# Nanobody against a Tsi6 domain-containing protein, mutation by mutation

The target is a Tsi6 domain-containing protein from Pseudomonas, possibly one domain of it, and the binder is a nanobody. Both are numbered sequentially along the chains shown, so the nanobody positions don't follow an antibody scheme.

Target: MKPTTPLEYVDKALALAIDRQNRIPGFPVYATVIDQLKYIRAVFDGTEKDKSKLHRLTIGTIAAKEFEPTDEALAVALLHVYYIAEQSANGLKIRLPGEK
Starting nanobody: QVQLQESGGGLVQAGGSLRLSCAASGRTIFLQAVGWFRQAPGKEREFVATIRRSRGITYYTDSVKGRFTISRDNAKNTVYLQMNSLKPDDTAVYYCAAAIALSDRPDDPEEYDYWGQGTQVTVSS

The predicted pose of the binder on its target:
């Protein structure tokens, strides 16, 4: 189902990344992605007040370079989260992917 | 945060060829598909072709299959539409469109988030 909130986007990406890590536990990139998604989730649910790390996310580059050719579902999910997180980092009103 | 600029339109005789370009700029990392739509006078905008970011998968409307080829140069952030064996019925304004989300309806204009201004293609008999 299509996510309808920023938290649902993060949770979709987390579920995919955790599933992939369970299948290939020795690939360290999954842990990197999961750590950043957990930070983003904490920013979005209000438990993390320090938003400064939103400016240093690497999940967008990782999605485009690591996963675009091999795992489209994870790549797209990560890019959707990054799209939302970038807006949050800049203090913008959040627009979800595809929202007018 | 994405701008699309079409070029390559013009006047051509039936049976001729044109190559349209769509240059994307801005936050292009988010784009998952880029495609072409066209609109002839008095008609609704119709799907022509689209190319998906992953693996370069392409879709075409039936009336252009075998005559038109969509392709992508990732280094230039540019998508091309090579139009061969042009017919007067191909006369239209051609619009580049880009999507952030993948869709199982690539021919639906509502699935596209960014649009160019259009380039006129006129095929004379």
């Amino acid at each position: 189902m299509k996510p309808t909130t920023p938290l649902e986007y993060v949770d979709k990406a987390l579920a995919l990344a955790i599933d992939r890590q369970n299948r290939i536990p020795g690939f360290p990139v999954y842990a990197t992605v999961i750590d950043q998604l957990k930070y983003i989730r904490a920013v979005f649910d209000g438990t993390e007040k320090d938003k400064s790390k939103l400016h240093r996310l690497t999940i967008g580059t990782i999605a485009a370079k690591e996963f675009e050719p091999t795992d489209e579902a994870l790549a797209v999910a990560l890019l959707h989260v990054y799209y939302i997180a970038e807006q949050s980092a800049n203090g913008l009103k959040i627009r979800l992917p595809g929202e007018k | 945060q994405v701008q699309l600029q079409e070029s390559g339109g013009g006047l051509v005789q039936a049976g001729g060829s044109l190559r349209l370009s769509c240059a994307a700029s801005g936050r292009t990392i988010f784009l998952q598909a880029v495609g072409w739509f066209r609109q002839a006078p008095g008609k609704e905008r119709e799907f022509v072709a689209t190319i998906r970011r992953s693996r370069g998968i392409t879709y075409y409307t039936d009336s252009v299959k075998g005559r038109f080829t969509i392709s992508r140069d990732n280094a230039k952030n540019t998508v091309y539409l090579q139009m061969n064996s042009l017919k007067p019925d191909d006369t239209a304004v051609y619009y580049c469109a880009a999507a952030i989300a993948l869709s199982d309806r690539p021919d639906d204009p509502e699935e596209y988030d960014y649009w160019g201004q259009g380039t006129q293609v006129t095929v004379s008999s």

Everything below is computed: the structures are models, and the calls on binding reflect predicted interface quality, with no experiment behind them.

The site is mostly a helical face of the target. It offers a greasy strip (Ala64, Val76, Leu79), two tyrosines (Tyr82, Tyr83), His80, and three acids (Glu68, Glu72, Glu86), with a loop at Pro97 and Gly98 on the edge. In the starting model, CDR1 of the nanobody places Arg27 by Tyr82 and Glu86, Ile29 on Ala64 and Leu79, Phe30 on Tyr82, Tyr83 and Glu86, and Gln32 on Val76. CDR2 brings Arg52, Arg53 and Ser54 to Glu68 and Glu72. CDR3 adds Ile100 and Leu102. Each mutant below is compared with the parent, meaning the best design so far.

## p.Arg27Thr + p.Ser54Lys

In the parent, binder Arg27 (CDR1) hydrogen-bonds to target Tyr82 and forms a salt bridge with Glu86. Binder Ser54 (CDR2) hydrogen-bonds to the backbone of Glu68 and rests against Glu72. The effect of this double mutation on binding is predicted to be detrimental, so the parent stays. Neither new side chain is placed reliably. Threonine has no charge to offer Glu86, which probably contributes, though the two changes can't be separated.

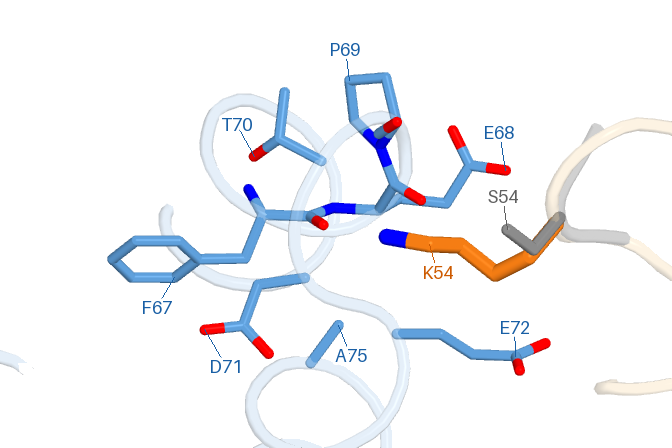
Close-up of p.Ser54Lys laid onto the parent's pose, with the old side chain gray, the new one orange and target residues, including Glu68 and Glu72, blue. Throughout, dashed lines are the polar contacts of just the one model drawn; only those that persist from model to model count as bonds in the text.

## p.Phe30Tyr + p.Arg53Ser

Phe30 in CDR1 lies against target Tyr82, Tyr83 and Glu86, while Arg53 in CDR2 lies along Glu68. The modeled complex suggests that this pair, versus the parent, loosens binding to the target, and it is dropped. The model settles on no dependable position for either replacement. Serine is shorter than arginine and uncharged, so it likely gives Glu68 less to interact with. What the tyrosine contributes is unclear here.

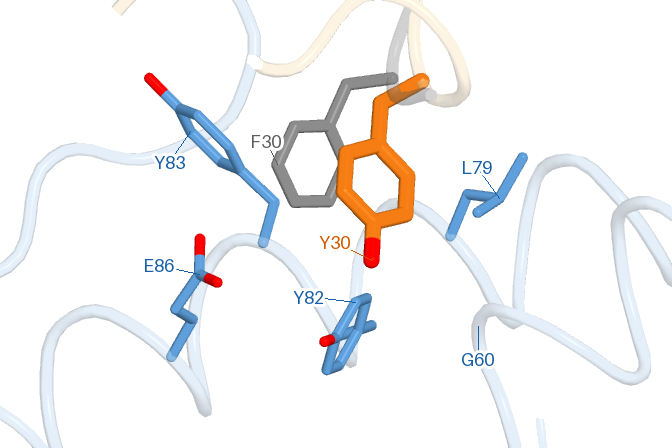
Close-up of p.Phe30Tyr laid onto the parent's pose, near target Leu79, Tyr82, Tyr83 and Glu86.

## p.Leu102Val + p.Tyr114Asp

Both positions are in CDR3. Leu102 sits on target Glu72 and Val76; Tyr114 has no steady contact with the target. Grafting the two mutations onto the parent is predicted to loosen its grip on the target, so neither is kept. The contacts of Val102 and Asp114 can't be read with confidence. Valine is smaller than leucine and may cover Val76 less well, but the loss could equally come from position 114.

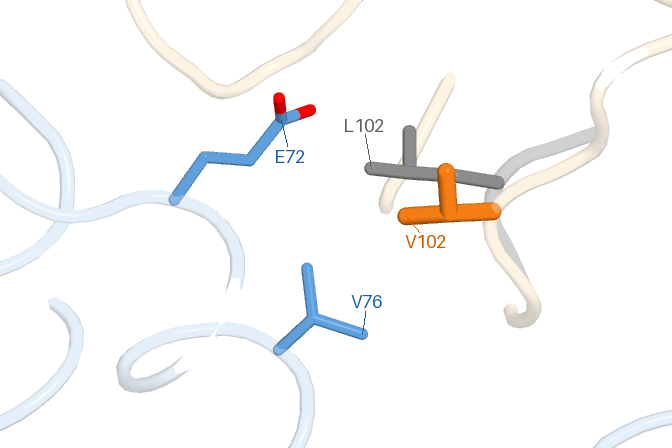
Close-up of p.Leu102Val beside target Glu72 and Val76.

## p.Phe30Tyr + p.Arg105Asp

Phe30 appears again, still against target Tyr82, Tyr83 and Glu86, this time paired with CDR3 Arg105, which makes no lasting contact. Binding to the target after this change is predicted to be reduced, tentatively, and the parent is unchanged. Neither new residue has a trustworthy pose. Tyrosine keeps the aromatic ring but adds a polar hydroxyl, which may suit this greasy spot less. Arg105Asp also reverses a charge, so the blame remains shared.

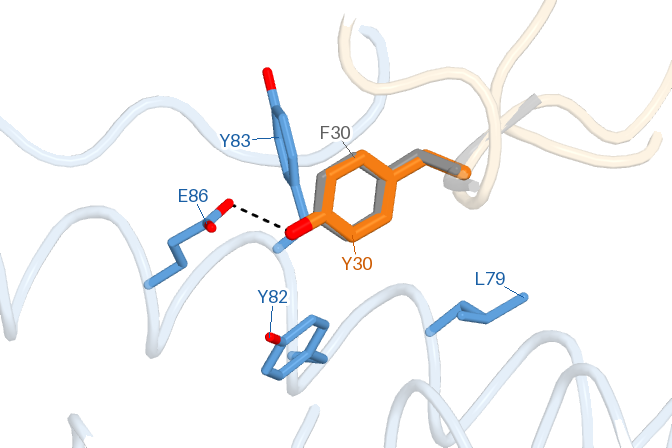
Close-up of p.Phe30Tyr near target Leu79, Tyr82, Tyr83 and Glu86.

## p.Ser54His + p.Asp113His

Ser54 in CDR2 bonds through its side chain to the backbone of target Glu68 and sits on Glu72. Asp113 in CDR3 only brushes Gly98. If this binder is edited by both mutations, it is predicted to bind the target less strongly, and the parent carries on. Where the two histidines end up is uncertain. Histidine is much bulkier than serine, so it may not fit the small space at position 54.

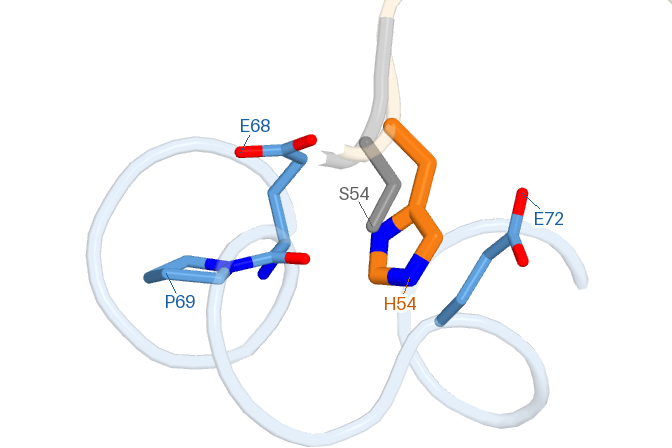
Close-up of p.Ser54His near target Glu68, Pro69 and Glu72.

## p.Ile100Ser + p.Leu102Asp

These two CDR3 residues supply much of the loop's greasy contact. Ile100 packs against target Tyr83 and Pro97, and its backbone hydrogen-bonds to His80; Leu102 covers Glu72 and Val76. Binding of this binder to the target, given the double mutation, is predicted to drop, so the parent holds. The model gives no firm contacts for either new side chain. Both replacements are polar, and Asp102 would also put a negative charge near Glu72, a likely repulsion.

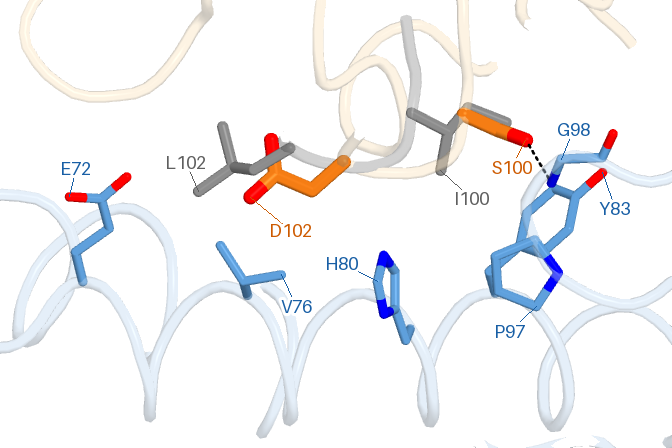
Close-up of p.Ile100Ser and p.Leu102Asp near target Glu72, Val76, His80, Tyr83, Pro97 and Gly98.

## p.Ala101Ser + p.Glu110Asp

Ala101, between those two CDR3 residues, just grazes target His80. Glu110, further along the loop, has no steady partner. The effect of this pair on binding is predicted to be favorable, and both mutations go into the new parent. Ser101 now hydrogen-bonds to His80, which the alanine side chain could not do. Asp110 still touches nothing steadily. Elsewhere, Phe30 gains contact with Leu79, and the backbone of Ser54 gains a hydrogen bond to Glu68. The serine is the likelier contributor, but no mutant isolates it.

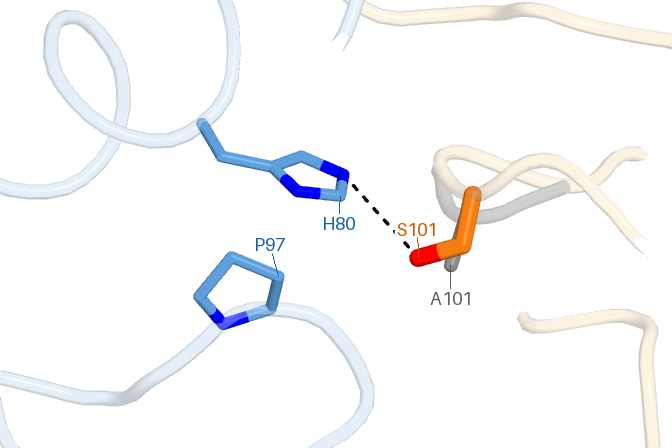
Close-up of p.Ala101Ser beside target His80 and Pro97.

## p.Arg27Lys + p.Ser54Arg

Arg27 holds its salt bridge with target Glu86. Ser54 now bonds to Glu68 through its backbone and to the backbone of Glu68 through its side chain, while still resting on Glu72. The modeled complex suggests that this pair, versus the parent, loosens binding to the target by a wide margin, so it is discarded. Neither new side chain is resolved with confidence. Lysine keeps the positive charge, so lost charge can't be the explanation. Arginine's bulk in place of the small serine is a plausible one.

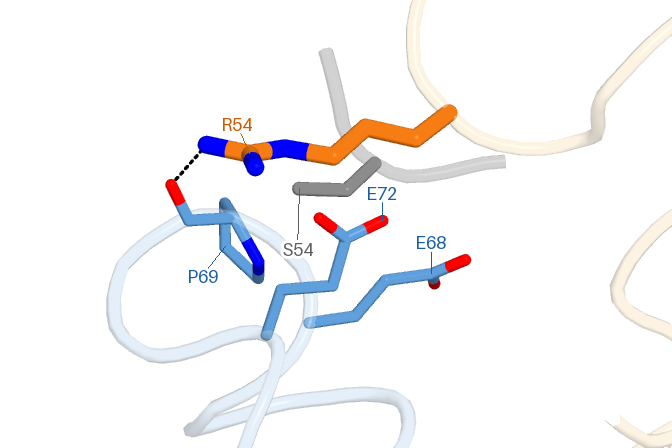
Close-up of p.Ser54Arg near target Glu68, Pro69 and Glu72.

## p.Arg55Ser + p.Ile100Gly

Arg55 in CDR2 makes only marginal contact with target Glu68 and Pro69. Ile100 keeps its place on Tyr83 and Pro97, with its backbone bonded to His80. Grafting these mutations onto the parent is predicted to loosen its grip on the target severely, and the parent stays. No reliable contacts replace the old ones. Glycine has no side chain to cover Tyr83 and Pro97, which probably matters, though Arg55Ser may add to the loss.

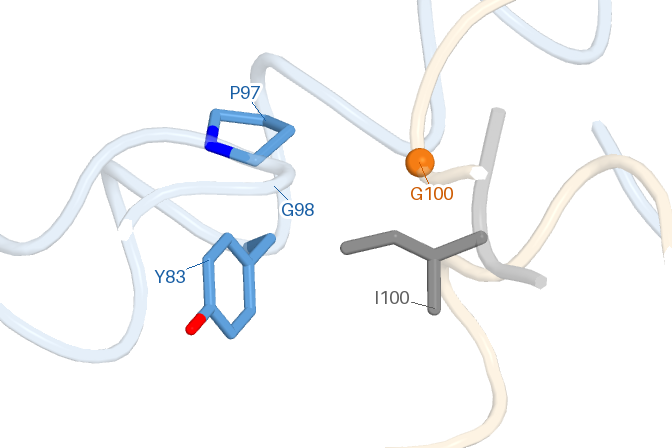
Close-up of p.Ile100Gly near target Tyr83, Pro97 and Gly98.

## p.Ala33Gln + p.Asp107Tyr

Neither Ala33, at the end of CDR1, nor Asp107, in CDR3, has a steady contact with the target. Binding to the target after this change is predicted to be improved, tentatively, and both mutations join the parent. Gln33 and Tyr107 make no steady contact either, so the interface doesn't explain the gain. An effect within the nanobody itself is possible, but nothing here shows it.

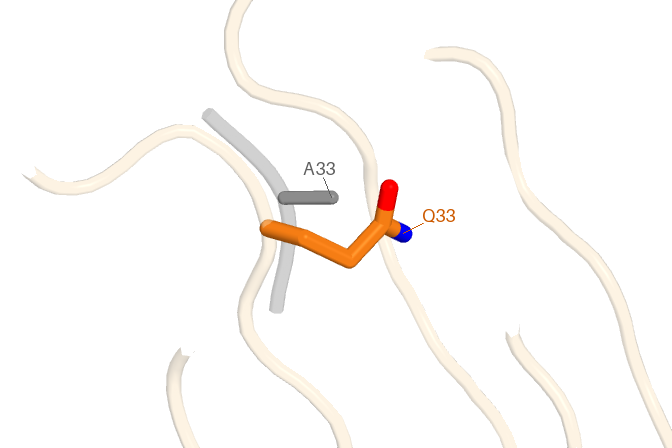
Close-up of p.Ala33Gln, with no target residue close enough to be drawn.

## p.Phe30Leu + p.Asp110Glu

Phe30 now sits on target Leu79, Tyr82 and Tyr83. Asp110 has no steady contact, and this mutation returns it to the starting glutamate. If this binder is edited by the pair, it is predicted to bind the target far less strongly, so the parent is kept. Leu30 holds on to Leu79 and Tyr83 but loses Tyr82, and the Ser54 backbone bond to Glu68 disappears. Leucine is greasy but lacks an aromatic ring, which may be what Tyr82 misses.

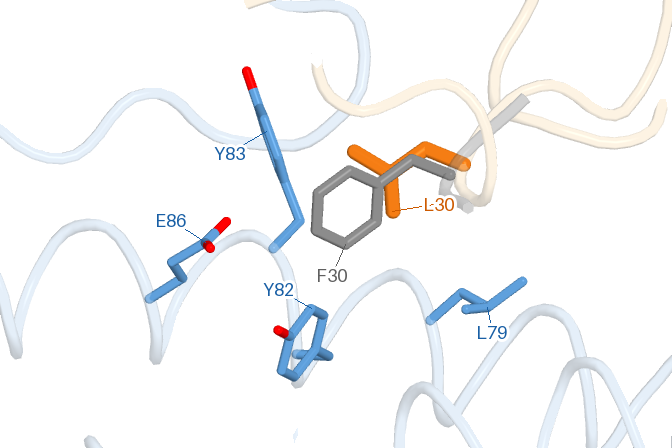
Close-up of p.Phe30Leu near target Leu79, Tyr82, Tyr83 and Glu86.

## p.Phe30Ile + p.Arg53His

Phe30 covers the same three target residues, Leu79, Tyr82 and Tyr83, and Arg53 lies against Glu68. Binding of this binder to the target, given both mutations, is predicted to drop sharply, and the parent remains. The model is unsure of both new side chains. Isoleucine, like leucine, is greasy without being aromatic, so a poorer match to the tyrosines is a fair guess, with Arg53His as a second suspect.

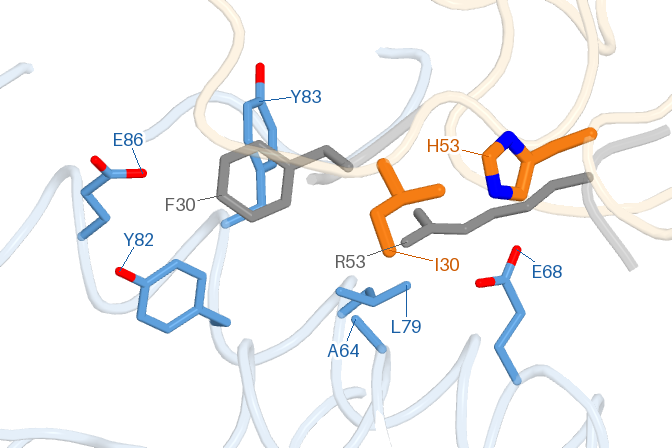
Close-up of p.Phe30Ile and p.Arg53His near target Ala64, Glu68, Leu79, Tyr82, Tyr83 and Glu86.

## p.Arg27Gln + p.Tyr114Lys

Arg27 both hydrogen-bonds to target Tyr82 and pairs with Glu86. Tyr114 skims Tyr83. The effect of this double mutation on binding is predicted to be strongly detrimental, so it goes no further. No settled contacts are seen for Gln27 or Lys114. Glutamine is polar but neutral, so the salt bridge with Glu86 can't form.

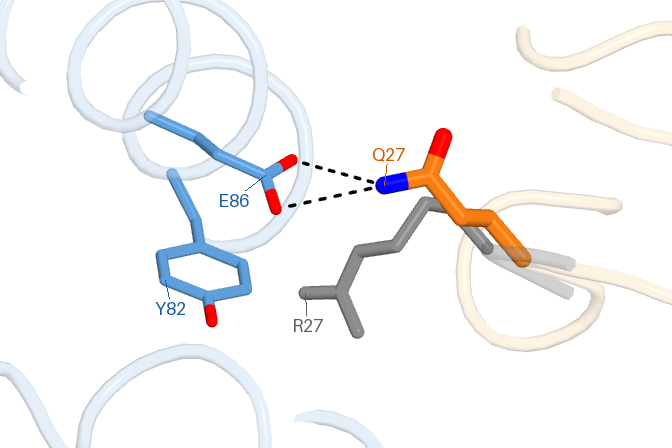
Close-up of p.Arg27Gln near target Tyr82 and Glu86.

## p.Ile29Val + p.Phe30Leu

These CDR1 neighbors share the greasy strip: Ile29 on target Ala64 and Leu79, Phe30 on Leu79, Tyr82 and Tyr83. The modeled complex suggests that trimming both, versus the parent, loosens binding to the target considerably, and the parent stands. Neither side chain is placed with certainty. Both replacements are smaller, so the likely cost is lost greasy contact, but how it divides between them is unknown.

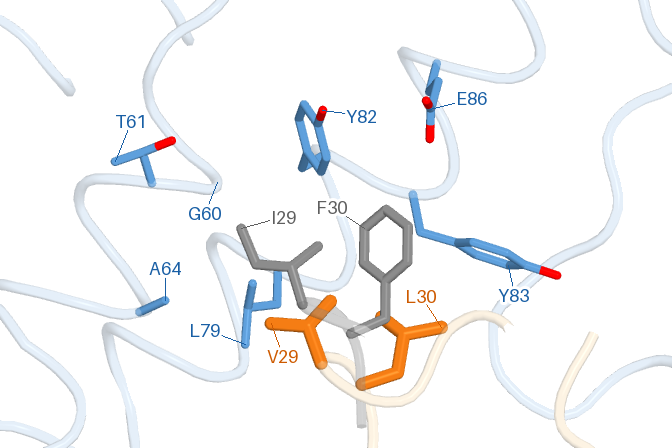
Close-up of p.Ile29Val and p.Phe30Leu near target residues including Ala64, Leu79, Tyr82 and Tyr83.

## p.Arg27Gln + p.Asp110Glu

Gln27 returns with a different partner. Arg27 again gives up its links to target Tyr82 and Glu86, while Asp110 has no steady contact to lose. Grafting the pair onto the parent is predicted to loosen its grip on the target by a large amount, so the parent is untouched. The new poses are not dependable. The missing charge opposite Glu86 is again the simplest reading.

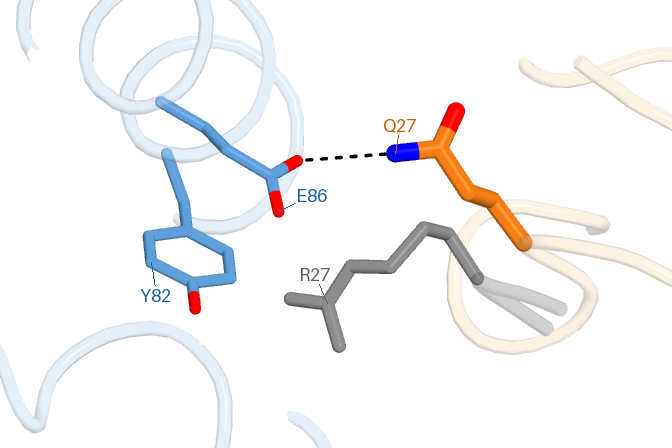
Close-up of p.Arg27Gln near target Tyr82 and Glu86.

## p.Phe30Tyr + p.Arg52Tyr

Phe30 sits on target Leu79, Tyr82 and Tyr83; Arg52 in CDR2 forms a salt bridge with Glu72. Binding to the target after this change is predicted to be much reduced, tentatively, and neither tyrosine is adopted. Their positions are poorly defined. Tyr52 is neutral at this site and cannot replace the salt bridge, a probable part of the loss alongside whatever Tyr30 costs.

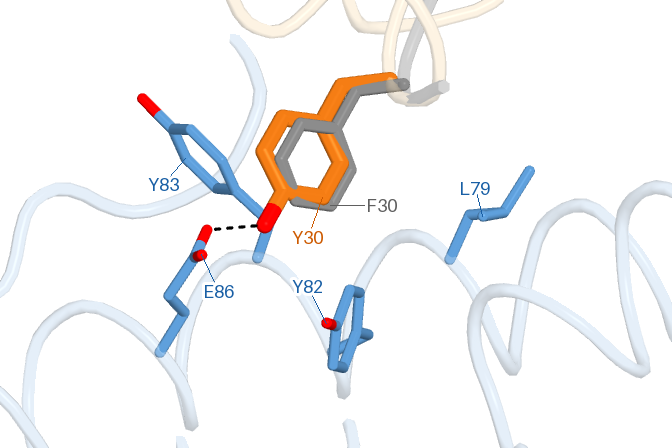
Close-up of p.Phe30Tyr near target Leu79, Tyr82, Tyr83 and Glu86.

## p.Phe30Tyr + p.Ile100Asn

This mutant alters CDR1 and CDR3 together: Phe30 on target Leu79, Tyr82 and Tyr83, and Ile100 on Tyr83 and Pro97 with its backbone bond to His80. If this binder is edited this way, it is predicted to bind the target far less strongly, and the parent persists. No clear contacts emerge for the new pair. Both changes add polarity where the parent is greasy, which plausibly weakens the packing.

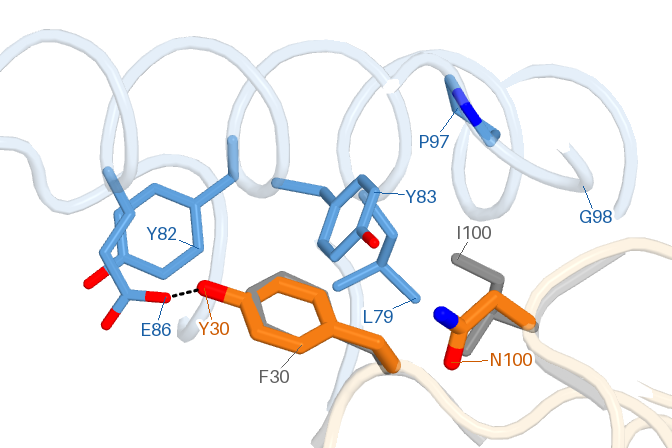
Close-up of p.Phe30Tyr and p.Ile100Asn near target Leu79, Tyr82, Tyr83, Glu86, Pro97 and Gly98.

## p.Arg27Asn + p.Asp113Ser

Arg27 contacts target Tyr82 and Glu86 as before, and Asp113 lightly meets Gly98. Binding of this binder to the target, given these mutations, is predicted to fall steeply, so the parent is retained. Asn27 and Ser113 have no well-defined contacts. Asparagine is shorter than arginine and uncharged, so Glu86 probably loses its partner.

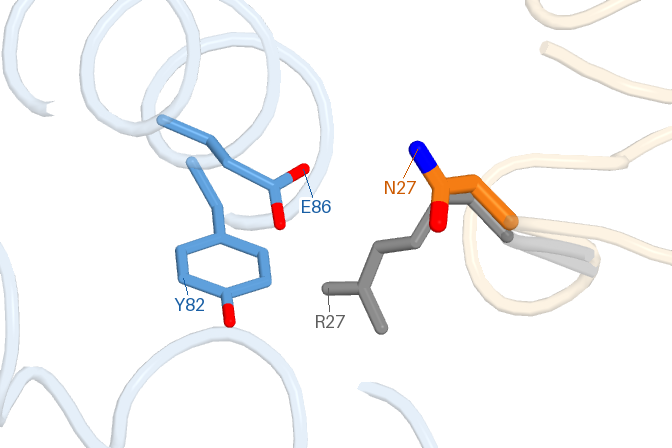
Close-up of p.Arg27Asn near target Tyr82 and Glu86.

## p.Ser101Pro + p.Asp113Lys

Ser101, carried in the parent, hydrogen-bonds to target His80; Asp113 is at the edge, near Gly98. The effect of this pair on binding is predicted to be severely detrimental, and the parent is left as it was. Neither replacement is modeled with confidence. Proline's side chain has no hydroxyl, so it cannot restore the serine's bond to His80. Asp113Lys reverses a charge and may also contribute.

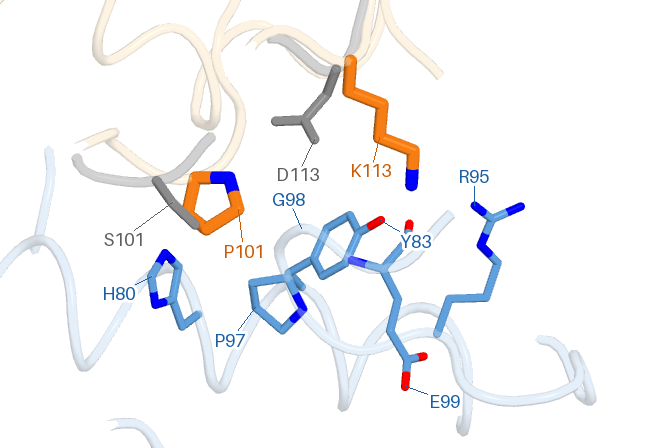
Close-up of p.Ser101Pro and p.Asp113Lys laid onto the parent's pose, near target residues including His80, Tyr83, Pro97 and Gly98.

## The best design, and what this target wants

The best design carries p.Ala33Gln + p.Ala101Ser + p.Asp107Tyr + p.Glu110Asp. It is predicted to be far better than the start, with moderate confidence in its modeled interface; whether it really binds is unknown.

Final nanobody: QVQLQESGGGLVQAGGSLRLSCAASGRTIFLQQVGWFRQAPGKEREFVATIRRSRGITYYTDSVKGRFTISRDNAKNTVYLQMNSLKPDDTAVYYCAAAISLSDRPYDPDEYDYWGQGTQVTVSS

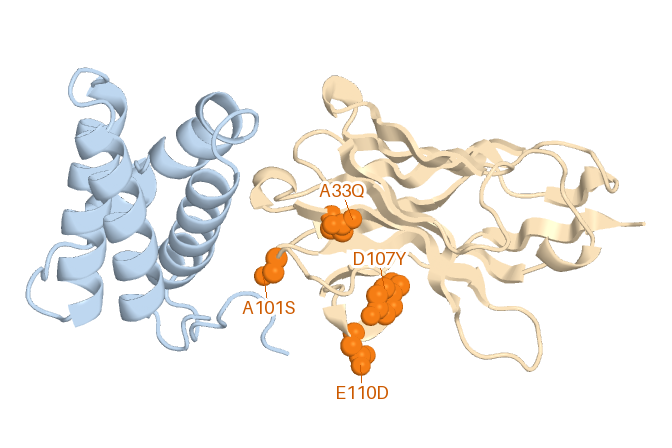
The whole final complex, with the target pale blue, the binder pale orange and the side chains that differ from the start as orange spheres.

The predictions favor a greasy center with positive charge around it. At binder position 30, keep phenylalanine against Leu79, Tyr82 and Tyr83: tyrosine, leucine and isoleucine all fare worse, though always alongside another mutation. Position 100 favors a greasy isoleucine on Tyr83 and Pro97 over serine, glycine or asparagine. Leucine at 102 and isoleucine at 29 look worth keeping too, on thinner evidence.

Position 27 favors arginine facing Tyr82 and Glu86. Neutral replacements do poorly, and so does lysine, in a mutant that also changes Ser54, so charge alone may not be enough. Arginines at 52 and 53 suit Glu72 and Glu68, but their replacements were only tried together with changes at Phe30.

Position 54 favors a small serine beside Glu68. Lysine, histidine and arginine all do worse there, so nearby acids are no reason by themselves to add a bulky basic residue. At 101, serine's bond to His80 is a sensible feature to keep, and proline one to avoid.

Caution is also due away from the main contacts. Changes at 113 and 114 appear only in weaker mutants, never alone, while Gln33 and Tyr107 come with a predicted gain that no contact explains. Testing those mutations singly would teach the most.